The target is the Organic solvent tolerance-like N-terminal domain-containing protein from Thermodesulfobacteriota.

Here is its sequence: MNSLFAKEININSDKMEVFEDDGLAVFTGKVFAQTKDIKLWADKLYVYYIKGEAKRDIQRIVAIGGVKIEREKWKAVAGKATYFKGEEKLILEENPKVWHEKNLVEGDLITIYFNEDRSEVFSRSGGRVRVKIYEK

And here is the starting minibinder: RAATFRVSSESVRIALYALLAVDGGSAEVEEESADEDKRVAIYRVRLEKGDEVEDVRVRARWTPNATVTATAL

Co-folded model of the target and the binder:
């Protein structure tokens, strides 16, 4: 990898609000965000950040409504996605589906641990877990 | 909640910080200069991921309705 910064970063939404006292930024309406490695689509995006002097860190990011996420190795869709920066953990809810290379995972709740390169799939009482593996 | 924030160079700084931090590692984004009337600003960005550190100057432009495009200089 030659550079940590993409040549261009884009974010589109109908509205952006910053609540500095709360450490919160809210993007509303047909949200699309693109960085070097990630594309994200959602109806609404909440970014909770930790206030500091010279350096601010992201506490968590919540995407709601028609969520679609694409990265080099995987894609996901869900009604809601929550990313916890400190744990490098992504939780997908509301009919989540994840494609990793050729594998599809579905359930009621999917947790992806990026620092461990693994996923956990849970179902609520009465729900089902589906896993399709296309390896070989 | 009745307050509506206008998109400003500070709003853009936070948005850039958020997007860069999601890629992993950490990011520092400091405003170098801004022209609020023309909706353009320059930021000094430091990206850290593992042992790699990169400093880059970034020009961002935005619209009143929160469309932001940022390009490395």
């Amino acid at each position: 990898m030659n550079s940590l910064f993409a040549k261009e970063i884009n974010i589109n939404s109908d509205k952006m609000e910053v609540f500095e006292d709360d450490g919160l930024a809210v993007f509303t309406g047909k949200v699309f965000a693109q960085t070097k490695d990630i594309k994200l689509w959602a109806d609404k995006l909440y970014v909770y950040y930790i206030k500091g002097e010279a350096k601010r860190d992201i506490q968590r990011i919540v995407a709601i409504g028609g969520v679609k996420i694409e990265r080099e190795k995987w894609k996901a869709v869900a009604g809601k996605a929550t990313y916890f920066k400190g744990e490098e953990k992504l939780i997908l809810e509301e009919n989540p589906k994840v494609w990793h290379e050729k594998n599809l995972v579905e359930g009621d709740l999917i947790t992806i641990y990026f620092n461990e390169d693994r996923s956990e799939v849970f179902s609520r009482s009465g729900g089902r877990v589906r896993v399709k593996i296309y390896e070989k | 909640r009745a307050a509506t924030f206008r998109v400003s160079s500070e709003s853009v700084r936070i948005a850039l910080y958020a997007l860069l931090a999601v890629d992993g590692g950490s990011a520092e984004v400091e405003e170098e200069s801004a022209d609020e009337d023309k909706r353009v600003a320059i930021y000094r960005v430091r990206l850290e991921k593992g042992d790699e550190v990169e400093d880059v100057r970034v020009r961002a432009r935005w619209t009143p309705n929160a469309t932001v495009t940022a390009t490395a200089l």

Every structure and outcome here is a model's prediction, and none is a laboratory measurement.

Phenylalanine in place of the binder's Leu19, with isoleucine in place of Val68, is predicted to be favorable for binding. On the binder's helix, the leucine touches target Ile9, Ile11 and Thr35; the larger ring keeps Ile11 and reaches Phe27, Ala33 and Leu45. Position 68, on the fourth strand, retains its backbone hydrogen bond to target Ile11. We can't separate the two mutations, and both go into our template.

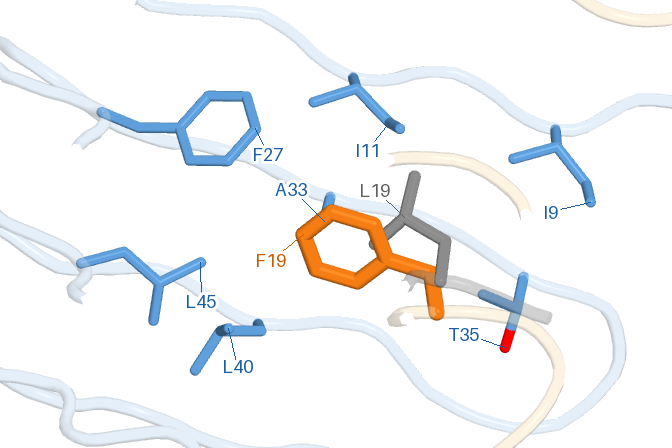
Phenylalanine (orange) in place of Leu19 (gray), with target residues including Ile11, Phe27 and Leu45 in blue. These views use one predicted model apiece and draw its polar contacts as dashes; some don't hold up in repeat predictions, and the text doesn't count them.

Next, leucine in place of Phe19 and glycine in place of Ala66. The predicted outcome is a loss of affinity. The model cannot place this binder reliably, so we know only what is removed: the ring, and a methyl group resting on target Met16.

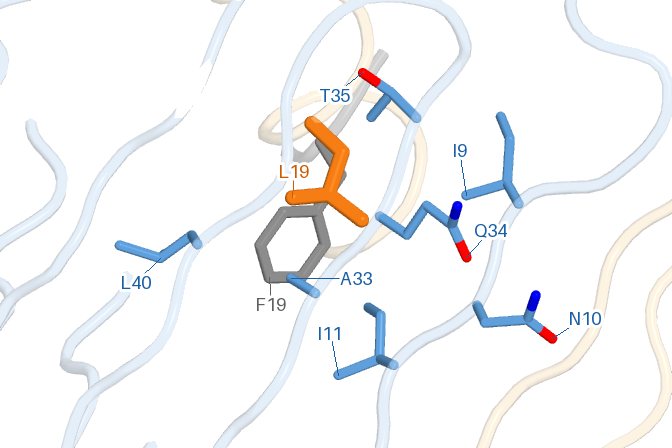
Leucine in place of Phe19, with target Ile9, Ile11 and Thr35.

Given tyrosines in place of Ser26 and Ala72, the model expects diminished binding. On the first strand, position 26 goes from grazing target Lys85 to lying against Lys55. On the fourth, Ala72 sits against target Phe5, whereas tyrosine only brushes Lys7 and Ile9, perhaps because the ring fits poorly.

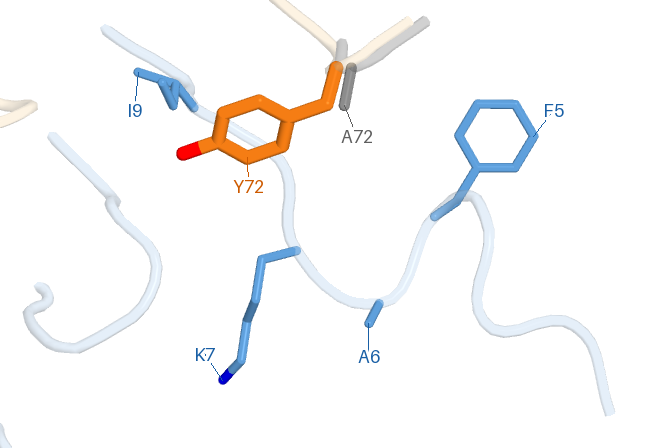
Tyrosine in place of Ala72, with target Phe5, Lys7 and Ile9.

Now take methionine in place of Val22 and isoleucine in place of Gly25. The computed verdict is a large gain. In the helix, Val22 touches target Tyr83, while the longer, flexible methionine reaches Ile38, Leu40 and Ile61. In the following loop, position 25 trades a backbone hydrogen bond to target Lys85 for contact with Leu4. Added hydrophobic burial at either site could explain the gain. This becomes the template.

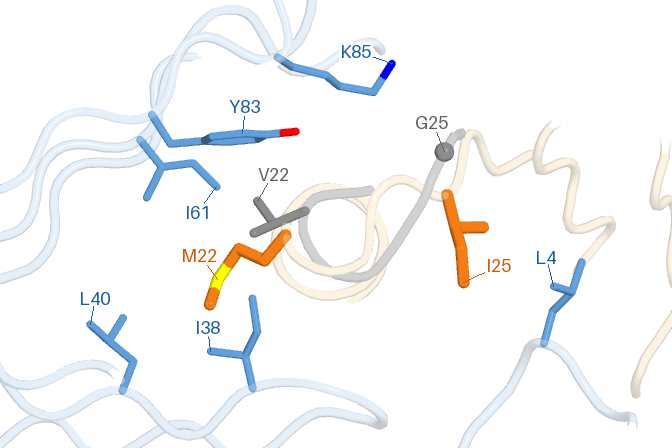
Methionine in place of Val22 and isoleucine in place of Gly25, with target Leu4, Ile38, Leu40 and Ile61.

Compared with that template, the binder carrying isoleucine in place of Ala3 and lysine in place of Ala70 shows a large predicted loss of affinity. Ala3, in the opening loop, touches target Phe19, and Ala70 pairs its backbone with target Ile9. A long, charged side chain might disturb that pairing, but we have no trustworthy pose to check.

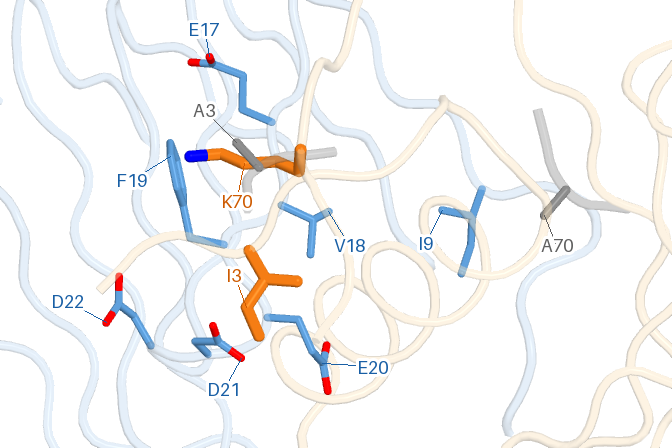
Lysine in place of Ala70 and isoleucine in place of Ala3, overlaid on the template's pose, with target Ile9 and Phe19.

Valine in place of Ala27, with tryptophan in place of Glu54, is expected to make a much looser binder. Position 27 hardly reaches the target either way. Glu54, on the third strand, hydrogen-bonds to target Ser3 and the backbone of Leu4; tryptophan instead leans on Met1. Losing the carboxylate's hydrogen bonds is a plausible cause.

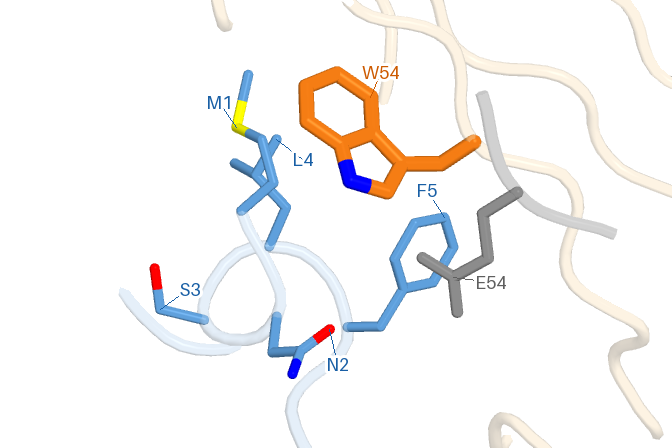
Tryptophan in place of Glu54, with target Met1, Ser3 and Leu4.

Histidine in place of Ala21, with valine in place of Leu47, is predicted to be strongly unfavorable for binding. Helix position 21 keeps target Lys85 but loses Ile58. On the second strand, the shorter valine keeps target Leu4 but loses Phe5. Nearby binder residues pick up both lost partners, apparently without making up the difference.

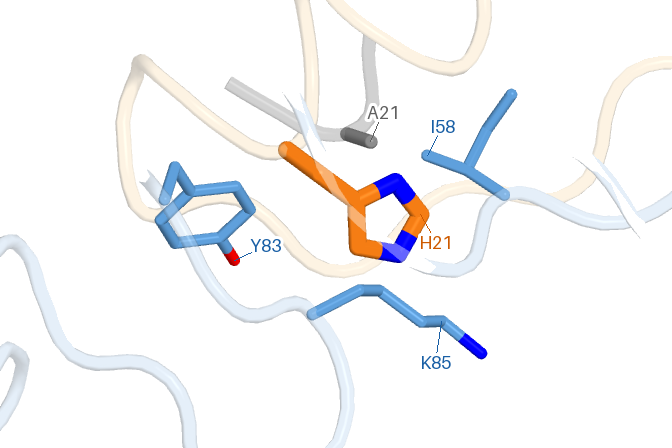
Histidine in place of Ala21, with target Ile58, Tyr83 and Lys85.

For glutamine in place of Ala2 and tyrosine in place of Asp23, the predicted outcome is a large loss of affinity. Position 2 has little contact before or after. Asp23, in the helix, hydrogen-bonds to target Thr35 and the backbone of Lys36 and Asp37. Tyrosine instead lies against target Ile38, Lys39 and Leu40, bonding to Leu40's backbone. That target loop may prefer a compact polar partner.

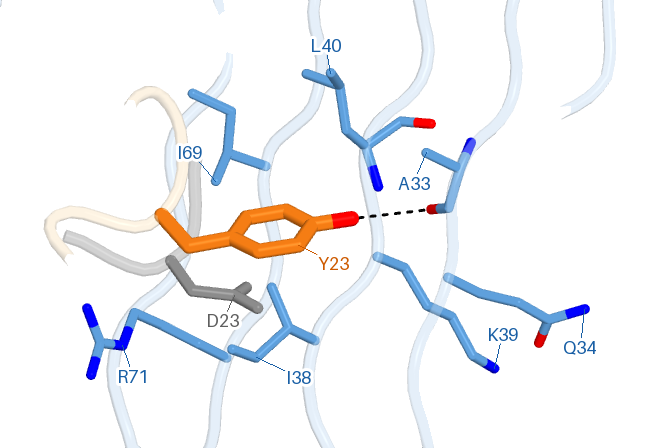
Tyrosine in place of Asp23, with the template overlaid on the new pose beside target Ile38, Lys39 and Leu40.

Given leucine in place of Phe19 and aspartate in place of Ser26, the model expects improved binding. Leucine gives up target Phe27, Ala33 and Leu45 for Ile9 and Asn10, while binder Met22 takes over contact with Ala33. Aspartate turns a hydrogen bond with target Lys85 into a salt bridge, which may outweigh repulsion from target Asp57. Both mutations join the template, so the ring at 19 appears dispensable in this setting.

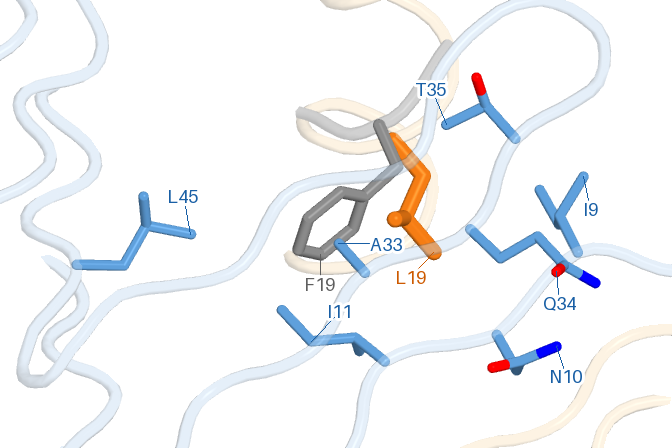
Leucine in place of Phe19, with target Ile9, Asn10, Ile11 and Thr35.

Consider alanine in place of the binder's Phe5 and serine in place of Asp23. The computed verdict is neutral, and the template stays. Loop position 5 largely lets go of target Glu17. Serine still hydrogen-bonds to target Thr35 and Asp37, without putting two negative charges together, which may make it an adequate substitute.

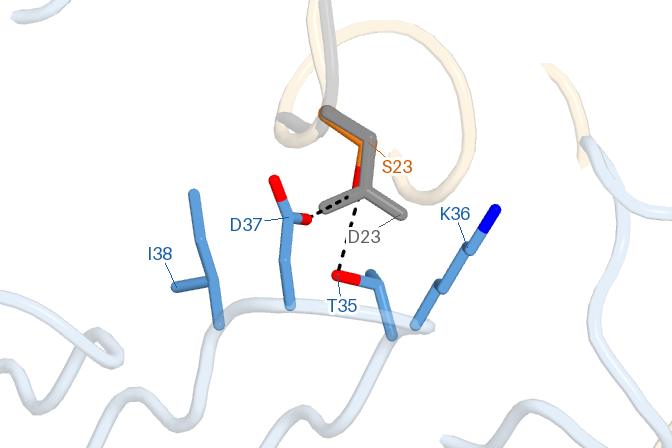
Serine in place of Asp23, with target Thr35 and Asp37.

Against the template, the design with alanine in place of Ser11 and valine in place of Ala66 shows a large loss of modelled affinity. Helix position 11 still touches target Met16. Valine keeps target Lys15 and Met16, adding Phe27 and a backbone bond to Ser13. These contacts don't explain the loss.

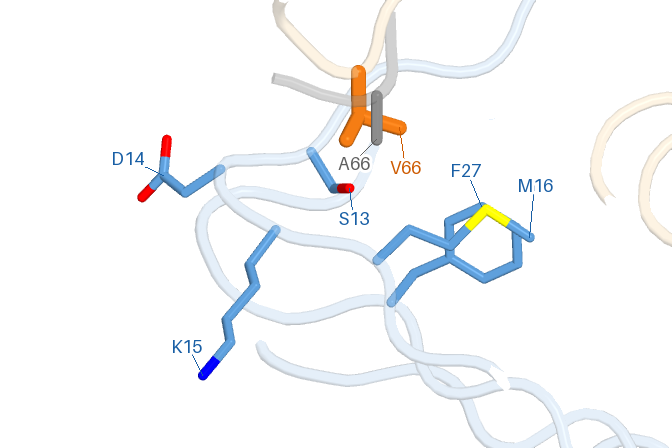
Valine in place of Ala66, with target Ser13, Met16 and Phe27.

Asparagine in place of Ala3, with phenylalanine in place of Leu16, is predicted to make a looser binder. Position 3, without a steady partner in this template, now bonds to the backbone of target Val18, Glu20 and Asp21. Helix position 16 goes from grazing target Ile9 to resting on it. Again, the added contacts leave the result unexplained.

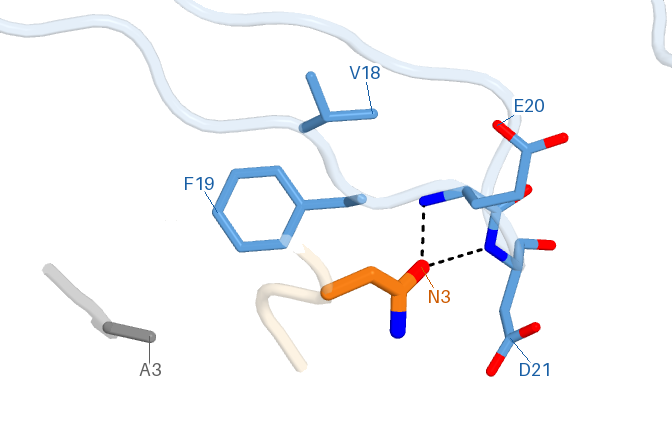
Asparagine in place of Ala3, with the template overlaid on the new pose beside target Val18 through Asp21.

Alanine in place of Asp23, with glycine in place of Ala66, is computed to be unfavorable for binding. Alanine cannot make aspartate's hydrogen bonds to the target's Thr35 loop, and glycine gives up packing against target Lys15 and Met16. Either loss could be responsible.

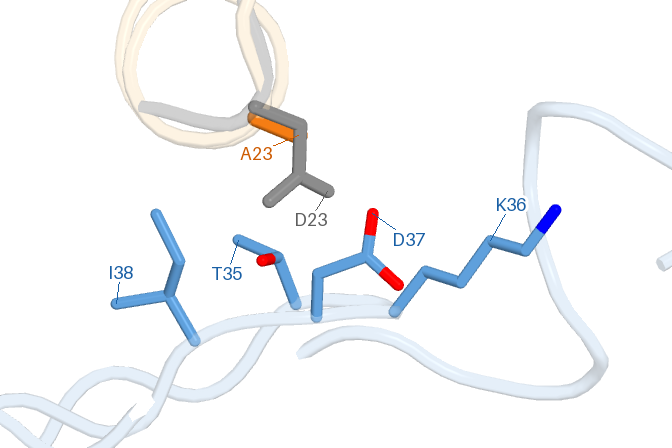
Alanine in place of Asp23, with target Thr35, Lys36 and Asp37.

Now lysine in place of Ala2 and arginine in place of Ala3. The prediction is essentially no change in affinity. Neither alanine has a steady partner. Lysine's backbone bonds to target Asp21, while arginine touches target Phe19 and forms a salt bridge with Glu17. Perhaps such contacts earn little on a mobile chain end. We keep the template.

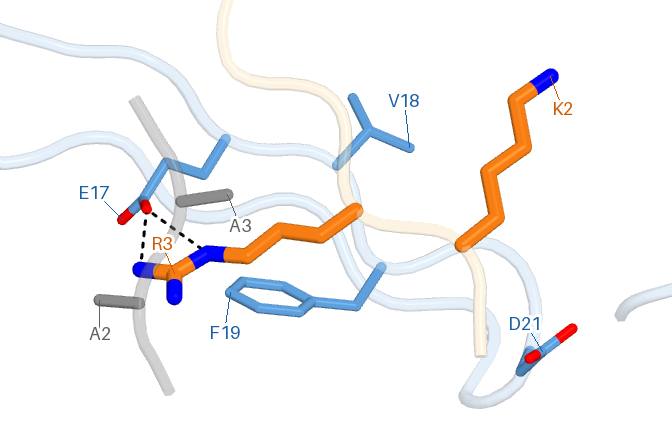
Lysine in place of Ala2 and arginine in place of Ala3, with the template overlaid on the new pose beside target Glu17, Phe19 and Asp21.

Given glycine in place of Leu16 and arginine in place of Ala72, the model expects weaker binding. Arginine preserves alanine's contacts with target Phe5 and Lys7 and adds a hydrogen bond to Ser3. Glycine loses only a glancing contact with target Ile9, but it tends to destabilize helices, which may be the cost.

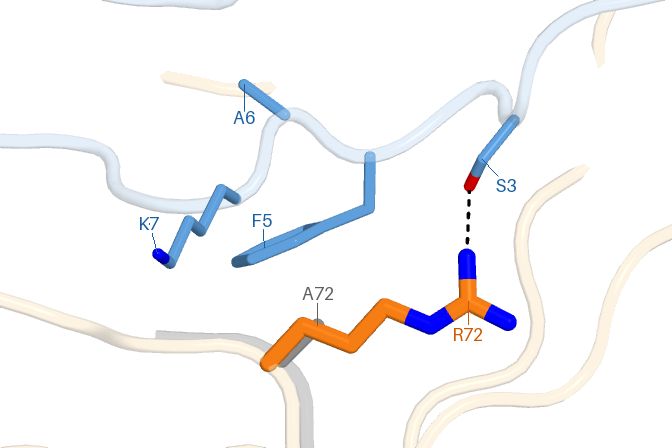
Arginine in place of Ala72, with target Ser3, Phe5 and Lys7.

Take serines in place of Asp26 and Thr67. The predicted verdict is neutral, and neither is kept. Position 26 trades its salt bridge to target Lys85 for a hydrogen bond, shedding the repulsion from Asp57. Position 67, scarcely in contact before, hydrogen-bonds to target Asn12. These effects may be small, or may cancel.

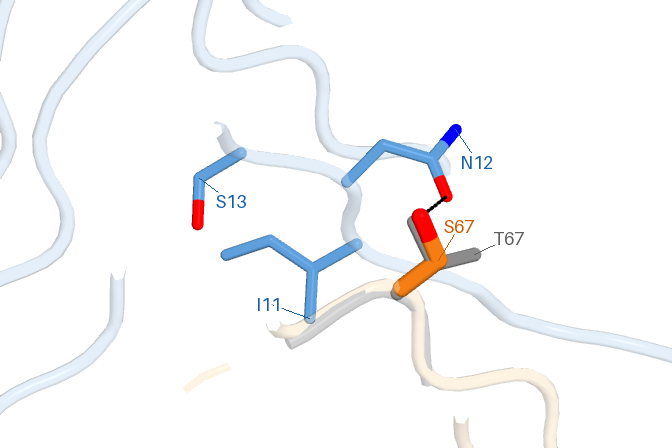
Serine in place of Thr67, with target Ile11, Asn12 and Ser13.

So the best design overall is our current template, which differs from the start by Met22, Ile25, Asp26 and Ile68. Its interface is confidently modelled, and it is predicted to bind far better than the starting binder.

Here is its sequence: RAATFRVSSESVRIALYALLAMDGIDAEVEEESADEDKRVAIYRVRLEKGDEVEDVRVRARWTPNATITATAL

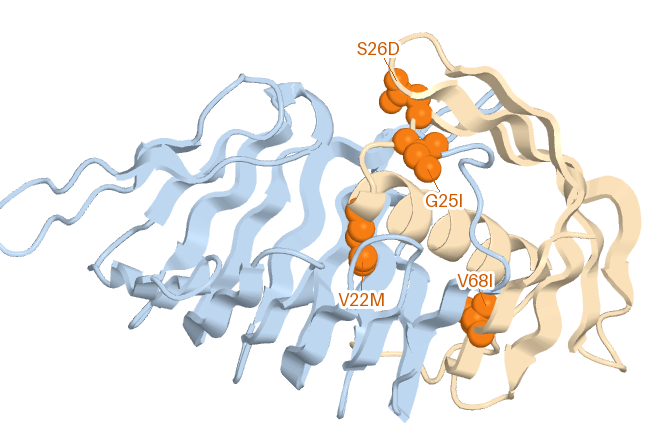
The whole final complex, with the target pale blue, the binder pale orange and side chains that differ from the start as orange spheres.

What does this target want? The predictions favor a hydrophobic helix face, with binder Leu19 against target Ile9 and Ile11. The largest gain pairs binder Met22, reaching target Leu40 and Ile61, with binder Ile25 against target Leu4. Alongside, binder Leu47 covers target Leu4 and Phe5, and binder positions 68, 70 and 72 pair backbones with target Ile11, Ile9 and Lys7.

Among the binder's polar positions, the predictions favor aspartate or serine at 23 for the target's Thr35 loop, either of those at 26 for target Lys85, and glutamate at 54 for target Ser3 and the Leu4 backbone.

Because the mutations come in pairs, the warnings are tentative. The predictions favor keeping alanine at binder positions 21, 66, 70 and 72, and avoiding large rings at 23 and 54 or glycine at 16. They show no clear reward for extra contacts from the binder's opening loop.